# Tuning a nanobody against a DUF6573 family protein

A tryptophan is the landmark of this site on a DUF6573 family protein from the Bacillus cereus group. Its broad indole ring projects from a helix, with acidic residues nearby and a hydrophobic stretch of strand alongside. Our binder is a nanobody, and each mutant is made from the running best and compared with it. The structures and the changes in binding all come from computation, and none has been checked by measurement.

The target sequence: MNSLFGPAIHTYTRAEAIADGSLIDISNTAKEAGITIPIAITKRVFDFMVDNESEKDPVAMDWKTYDICSMLVYAAKRLPGNSEMLYPIVRICNGEESNVNLKATILGGDNGEPVFTVSLPDED

The starting nanobody: EVQLVESGGGLVQPGGSLRLSCAASGRTDSIYGMGWFRQAPGKGRELVASIKWSDDTTYYPDSVEGRFTISRDNAKRMVYLQMNSLRAEDTAVYYCAAKARDSGGFARYYWGQGTQVTVSS

The two are predicted to dock like this:
């Protein structure tokens, strides 16, 4: 009697998304802002908020990453218990400021642990 | 709100030194990073030094590493930039910057008015 089930479908993991650049792990920066669970931003958030200038200044990119984390902490204290939230942040590009929203989602990671993913509001 | 005031700029000969100071006042308990930026005529602002408030980790771009040193005095709410071995290309307006929360709770960059550094014989 052969198996009635085909081979297992490989699921696309969070680790694979980080390895291929679809997610950028920012957990080290987040720890300094008070976030103790793993956190990543999508490639779209990275391009929009962090690597958004022609000069690739890693210190400026670190400050922009830190701001994403610190503002999430501020917002999360006011919206406890939500698995998904929008939060406002000031975007800086070429010295210009604009108000934008980011979406933070808390879901199970590859091992069931809670993880944050930050995306643009129109991302799935 | 955070207010930043720079001082210590001036005219100096190549190879000389200057020390810039930045005094922070107002809502300084919300600061989580500070840095020095510079802007030469016709160019954008560029970072020259930064310091993380939580652990004093510093960063310098290659153009100034080994010559510039950022430091702070937390009790006096002061940040300093020691500039050694100055070159003509260091001529710029130098700005102190802070990442802090505004009165509405938004994280923003705060900037001083700048202090001119001119390196010329």
């Amino acid at each position: 009697m052969n198996s009635l089930f085909g081979p297992a479908i490989h699921t696309y993991t969070r680790a694979e998304a980080i390895a291929d650049g679809s997610l950028i792990d920012i957990s080290n920066t987040a720890k300094e802002a008070g976030i103790t669970i793993p956190i990543a931003i999508t490639k779209r958030v990275f391009d929009f908020m962090v690597d958004n200038e022609s000069e690739k200044d890693p210190v400026a990119m670190d400050w922009k990453t830190y701001d994403i984390c610190s503002m999430l902490v501020y917002a999360a204290k006011r919206l406890p218990g939500n698995s998904e939230m929008l939060y406002p942040i000031v975007r800086i590009c070429n010295g210009e400021e604009s108000n934008v929203n980011l979406k933070a989602t808390i879901l199970g990671g590859d091992n069931g642990e809670p993880v944050f993913t930050v995306s643009l509001p129109d991302e799935d | 709100e955070v207010q930043l005031v720079e001082s210590g700029g001036g005219l100096v000969q190549p190879g000389g030194s200057l020390r810039l100071s930045c005094a922070a006042s107002g809502r300084t308990d919300s600061i989580y990073g500070m840095g020095w930026f510079r802007q030469a005529p016709g160019k954008g602002r560029e970072l020259v030094a930064s310091i993380k408030w939580s652990d004093d980790t510093t960063y310098y771009p290659d153009s100034v590493e080994g010559r510039f040193t950022i430091s702070r005095d937390n009790a006096k709410r002061m940040v300093y930039l020691q500039m050694n071995s100055l070159r003509a290309e260091d001529t710029a307006v130098y700005y102190c910057a802070a990442k802090a929360r505004d009165s509405g709770g938004f994280a923003r960059y705060y900037w001083g008015q700048g202090t001119q550094v001119t390196v010329s014989s």

Residues are numbered sequentially along each chain, without an antibody numbering scheme.

At the start, the nanobody's Ser50, Lys99 and Tyr109 gather around that tryptophan, the target's Trp63. The binder's Tyr59 covers the target's Pro58 and Val59, while Phe106 and Arg108 in CDR3 reach the target's strand at Pro88 and Val90.

1. Y32I, in CDR1, is predicted to weaken binding greatly. The binder's Tyr32 lies against the target's Tyr66 and hydrogen bonds to Asp67. Isoleucine has neither a ring nor a hydroxyl, and it branches close to the backbone, which may suit this loop poorly. The mutant has no reliable pose, so the cause stays uncertain.

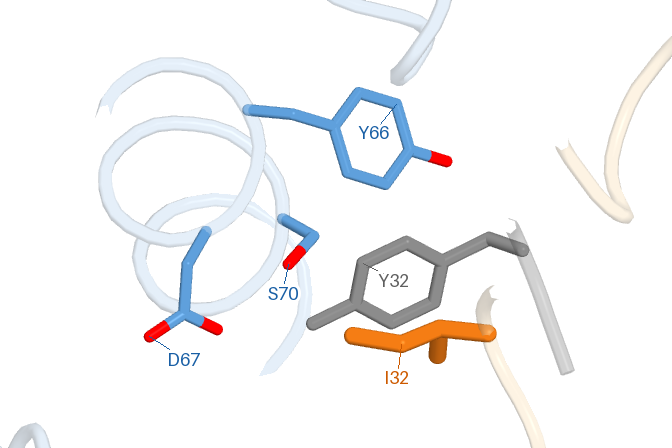
Y32I beside the target's Tyr66, Asp67 and Ser70, with the old side chain in gray, the new one in orange and target residues in blue. The close-ups each come from a single predicted structure, whose polar contacts are dashed; the text follows the consensus of the predictions, so the two can differ.

2. With S50F, in CDR2, computed binding goes down sharply. The small Ser50 sits against the target's Trp63. A phenyl ring might seem a natural partner for an indole, but the mutant cannot be placed with confidence. There is probably too little room for it.

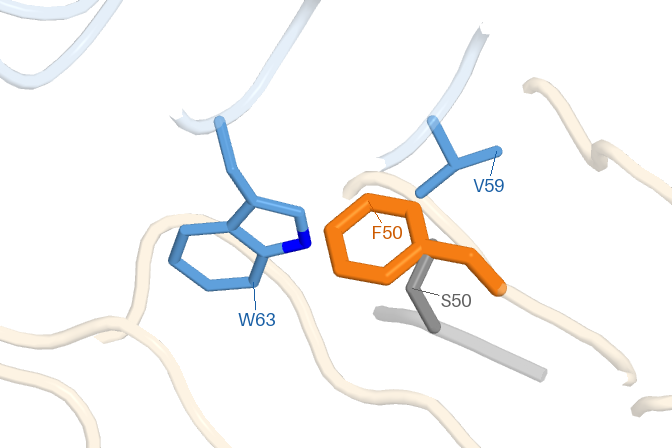
S50F with the target's Val59 and Trp63.

3. Y109F, in CDR3, is predicted to weaken binding. Tyr109 rests on the target's Trp63 and Ile92, and phenylalanine removes only its hydroxyl. No dependable pose emerges, and the original contacts do not explain the loss, though the position may prefer a side chain with a polar tip.

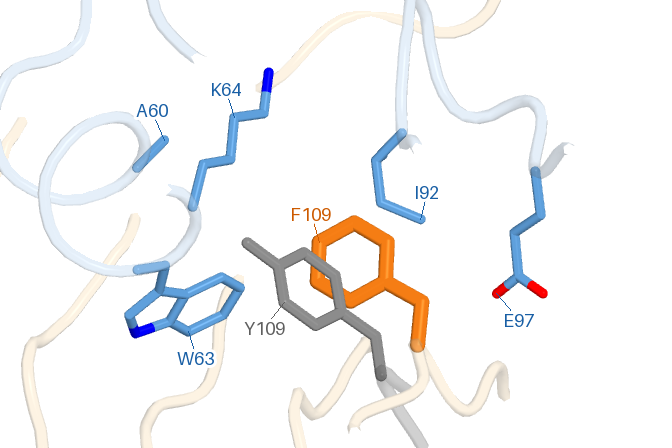
Y109F among the target's Trp63, Lys64, Ile92 and Glu97.

4. Computed binding goes down with G33A, in CDR1. Gly33 only grazes the target's Trp63, and the alanine mutant's pose is uncertain. The added methyl may crowd the interface, or the loop may need a backbone shape that comes more easily to glycine.

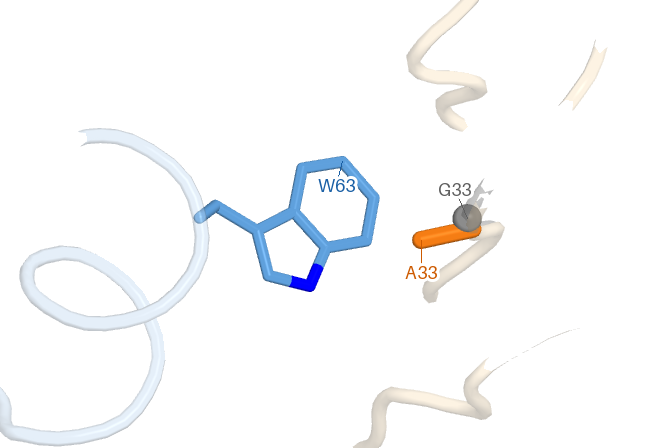
G33A laid onto the earlier design's pose, near the target's Trp63.

5. K99I, in CDR3, is predicted to strengthen binding greatly. Lys99 leans on the target's Trp63 and forms a salt bridge with Asp67. Isoleucine keeps only the tryptophan contact, and the nanobody shifts. The binder's Tyr32 trades its hydrogen bond to Asp67 for one to Asp62, and now rests against Asp62 and Trp63. The binder's Asp55 is no longer close to the like-charged Glu32 of the target, and its Tyr59 leaves the target's Val59. A compact hydrophobic side chain plausibly suits the indole better than a charged one, although the new pose may supply part of the gain. This mutant becomes the running best.

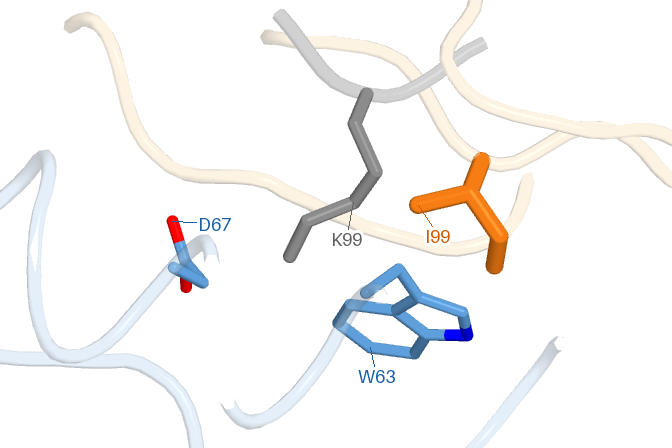
K99I with the target's Trp63 and Asp67.

6. S54R, in CDR2, leaves computed binding about the same. Ser54 has no steady partner. Arginine reaches the target's Glu32 but forms no salt bridge, and the binder's Lys52 loses touch with the target's Val59. An extra contact at the rim seems to be worth little, and the serine stays.

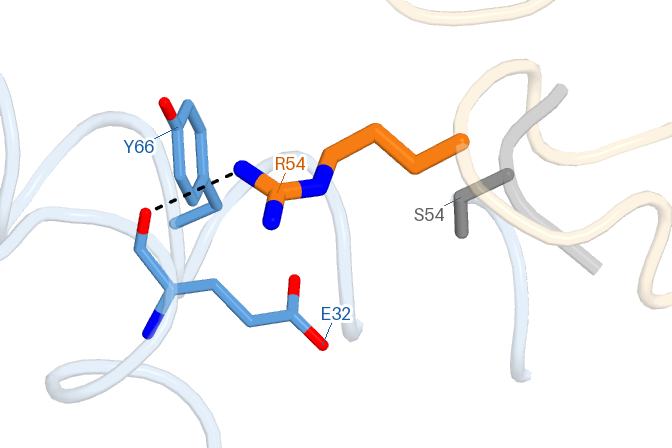
S54R near the target's Glu32 and Tyr66.

7. For Y59F, in CDR2, computed binding goes down. In the shifted pose, the binder's Tyr59 lies along the target's Glu55, Asp57 and Pro58 and hydrogen bonds to Glu55. Phenylalanine still covers Asp57 and Pro58 and picks up Lys56, but loses Glu55. The hydroxyl appears to help anchor the ring on this acidic loop.

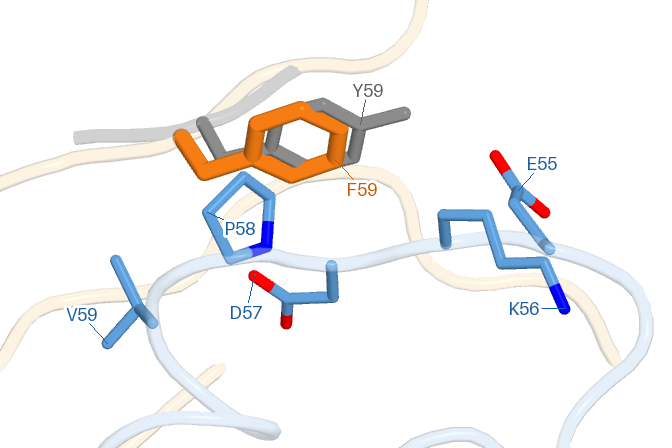
Y59F along the target's Glu55, Lys56, Asp57, Pro58 and Val59.

8. Y109R, in CDR3, is predicted to strengthen binding. Arginine gives up the tyrosine's contact with the target's Trp63, keeps Ile92, and makes a backbone hydrogen bond to Glu97. Elsewhere, the binder's Tyr32 lets go of the target's Asp62, and Lys52 of the target's Val59. Positive charge may suit these acidic surroundings, though Arg109 shows no salt bridge. Together with Y109F, this suggests that a polar end matters more here than a ring. The running best is now K99I+Y109R.

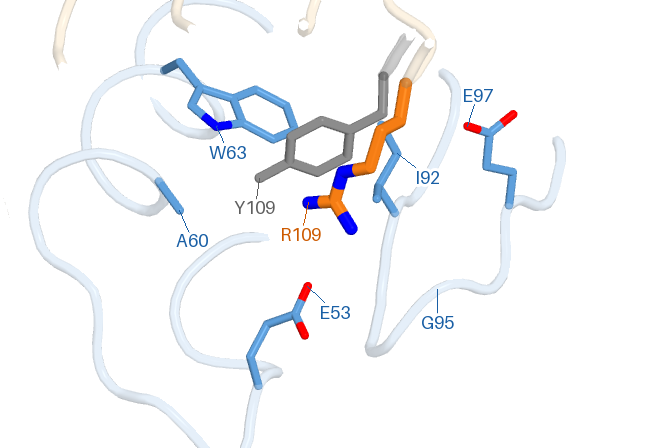
Y109R amid the target's Glu53, Trp63, Ile92 and Glu97.

9. Computed binding hardly moves with Y32S, in CDR1. By now Tyr32 touches the target's Trp63 and Tyr66 without any hydrogen bond, and serine merely brushes Trp63. Losing the ring at so little cost suggests that it contributes little in this pose. The running best is unchanged.

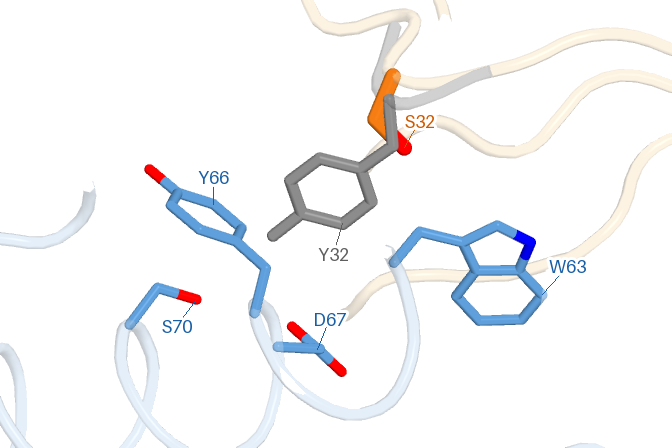
Y32S with the target's Trp63, Tyr66, Asp67 and Ser70.

10. R108S, in CDR3, is predicted to weaken binding severely. Arg108 lies against the target's Glu97 and forms a salt bridge with it. Serine still hydrogen bonds to that glutamate, but a short, neutral side chain apparently cannot replace the arginine's charge and contact surface.

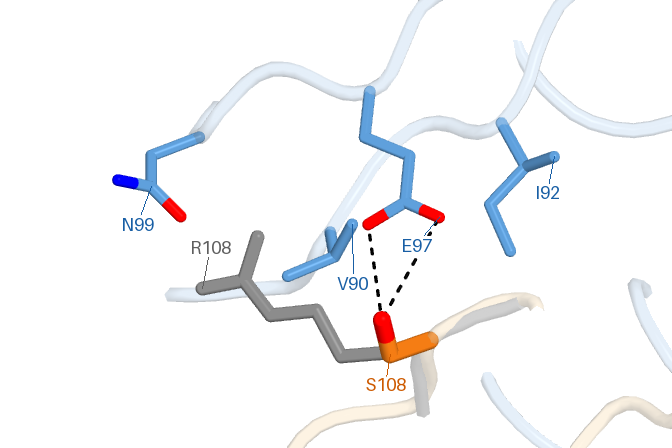
R108S beside the target's Val90, Ile92, Glu97 and Asn99.

11. F106L, also in CDR3, sends computed binding down steeply. Phe106 spans a hydrophobic patch made of the target's Met71, Pro88, Ile89 and Val90, of which leucine reaches only Val90. The binder's Tyr32 regains its contact and hydrogen bond with the target's Asp62, and Lys52 gains a salt bridge to the target's Glu32, but these do not compensate. The patch seems to need the breadth of a ring as well as hydrophobicity.

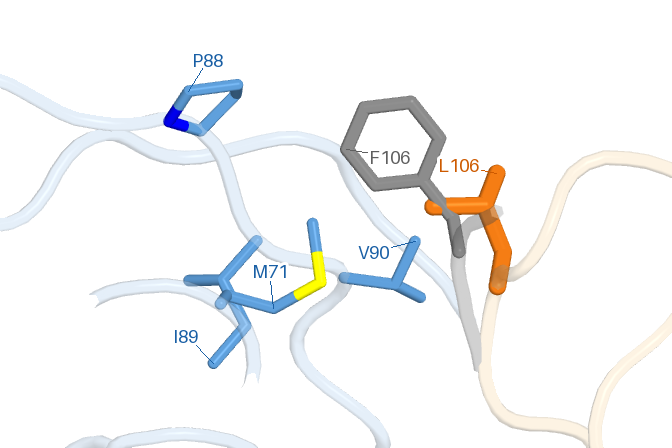
F106L over the target's Met71, Pro88, Ile89 and Val90.

12. T58W, in CDR2, is predicted to make little difference to binding. The binder's Thr58 only skims the target's Val59, and the much larger tryptophan does no more. The side chain probably points away from the interface. The replacement is not kept.

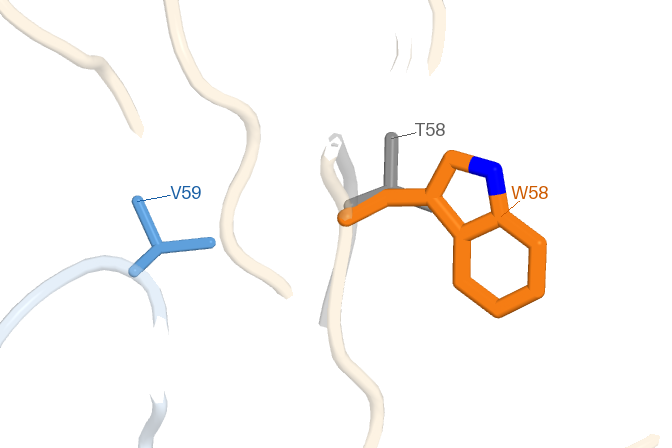
T58W near the target's Val59.

13. With T57S, next door in CDR2, computed binding holds roughly steady. Threonine and serine both make only glancing contact with the target's Val59, so the missing methyl seems to have no real job at the interface. The binder keeps Thr57.

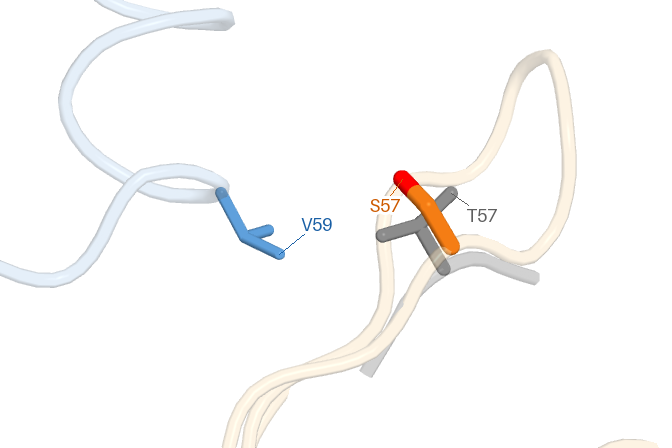
T57S near the target's Val59.

14. Computed binding goes down a long way with S50L, in CDR2. In the current pose, Ser50 hydrogen bonds to the target's Asp57 and nestles against Val59. Leucine cannot make that bond, and the mutant has no trustworthy pose. As with phenylalanine earlier, a large nonpolar side chain is probably too much for the space.

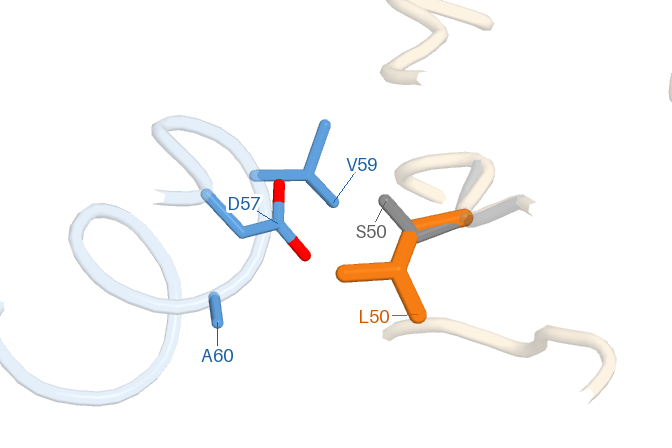
S50L laid onto the earlier design's pose, with the target's Asp57, Val59 and Ala60.

15. Y32L, in CDR1, is predicted to strengthen binding. Leucine keeps the contact with the target's Tyr66 and drops the one with Trp63, while the binder's framework residue Pro61 comes to rest on the target's Glu55. Leucine may fit beside Tyr66 more comfortably than tyrosine while covering it better than serine, though the contacts alone do not settle this. Isoleucine branches differently and was tried before the pose shifted, so either shape or context could explain its opposite result. The running best becomes Y32L+K99I+Y109R.

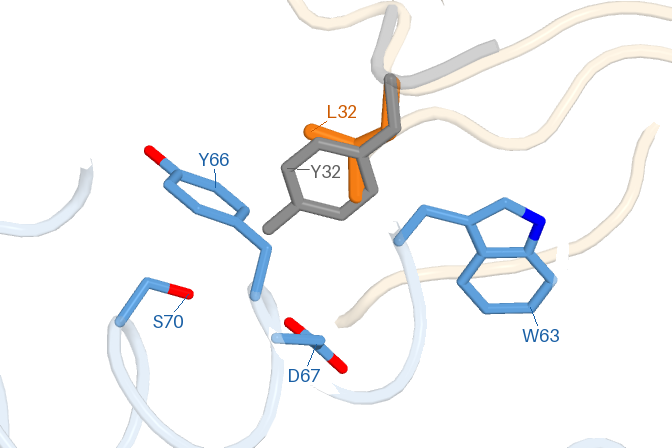
Y32L with the target's Trp63, Tyr66, Asp67 and Ser70.

16. Y59T, in CDR2, is predicted to weaken binding greatly. Threonine touches the target's Pro58 and Val59 but loses the tyrosine's hold on Glu55 and Asp57, including the hydrogen bond. The binder's Pro61 also parts from Glu55. Read alongside Y59F, this suggests that both the ring and the hydroxyl count, since threonine's own hydroxyl sits on too short a stem.

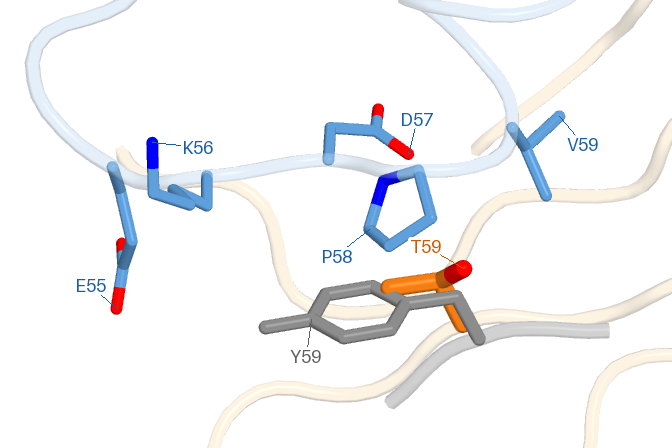
Y59T along the target's Glu55, Lys56, Asp57, Pro58 and Val59.

17. With I99F, in CDR3, computed binding goes down. Phenylalanine retains the isoleucine's contact with the target's Trp63 and adds Ile92, so lost contacts do not explain the result. The larger, rigid ring may simply fit less well beside the indole.

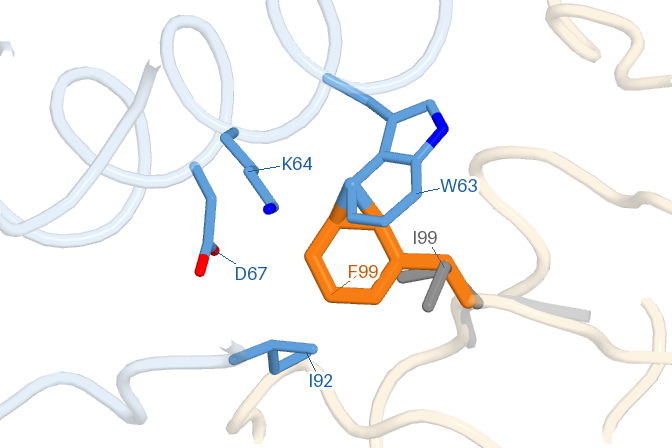
I99F among the target's Trp63, Lys64, Asp67 and Ile92.

The best design overall is Y32L+K99I+Y109R. It has a confidently modelled interface and is predicted to bind far more strongly than the starting nanobody.

Its sequence: EVQLVESGGGLVQPGGSLRLSCAASGRTDSILGMGWFRQAPGKGRELVASIKWSDDTTYYPDSVEGRFTISRDNAKRMVYLQMNSLRAEDTAVYYCAAIARDSGGFARRYWGQGTQVTVSS

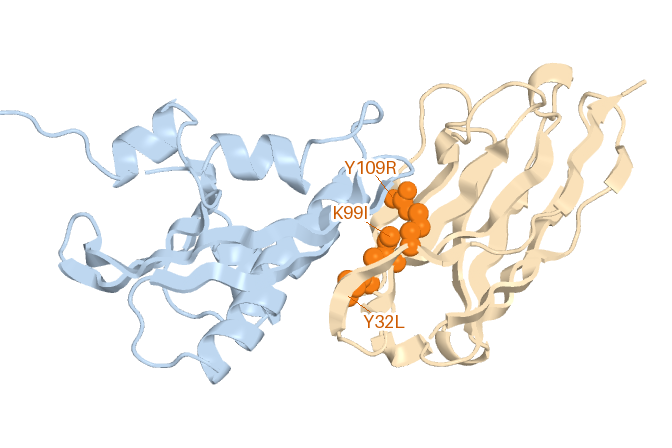
The final complex, with the target in pale blue, the nanobody in pale orange and the side chains that differ from the start as orange spheres.

So what does this target want from a binder? On its helix, the predictions favor medium-sized aliphatic side chains, with the binder's Ile99 against Trp63 and Leu32 against Tyr66. On its strands, they favor the broad ring of the binder's Phe106 over the patch from Met71 to Pro88, Ile89 and Val90, along with Arg108 in a salt bridge to Glu97 and Arg109 beside it. On its acidic loop, they favor a full tyrosine at binder position 59, reaching Glu55, and a small serine at position 50, bonded to Asp57. In the final model, the binder's Lys52 also pairs with the target's Asp62, and Arg101 with Asp67 and Ser70, although neither is tested by replacement.

The predictions argue against bulk at binder position 50, lysine or phenylalanine at 99, phenylalanine at 109, and any of the tested trims of Tyr59, Phe106 or Arg108. In the starting pose, they also disfavor isoleucine at 32 and alanine in place of Gly33. The replacements tried at binder positions 54, 57 and 58 offer little either way.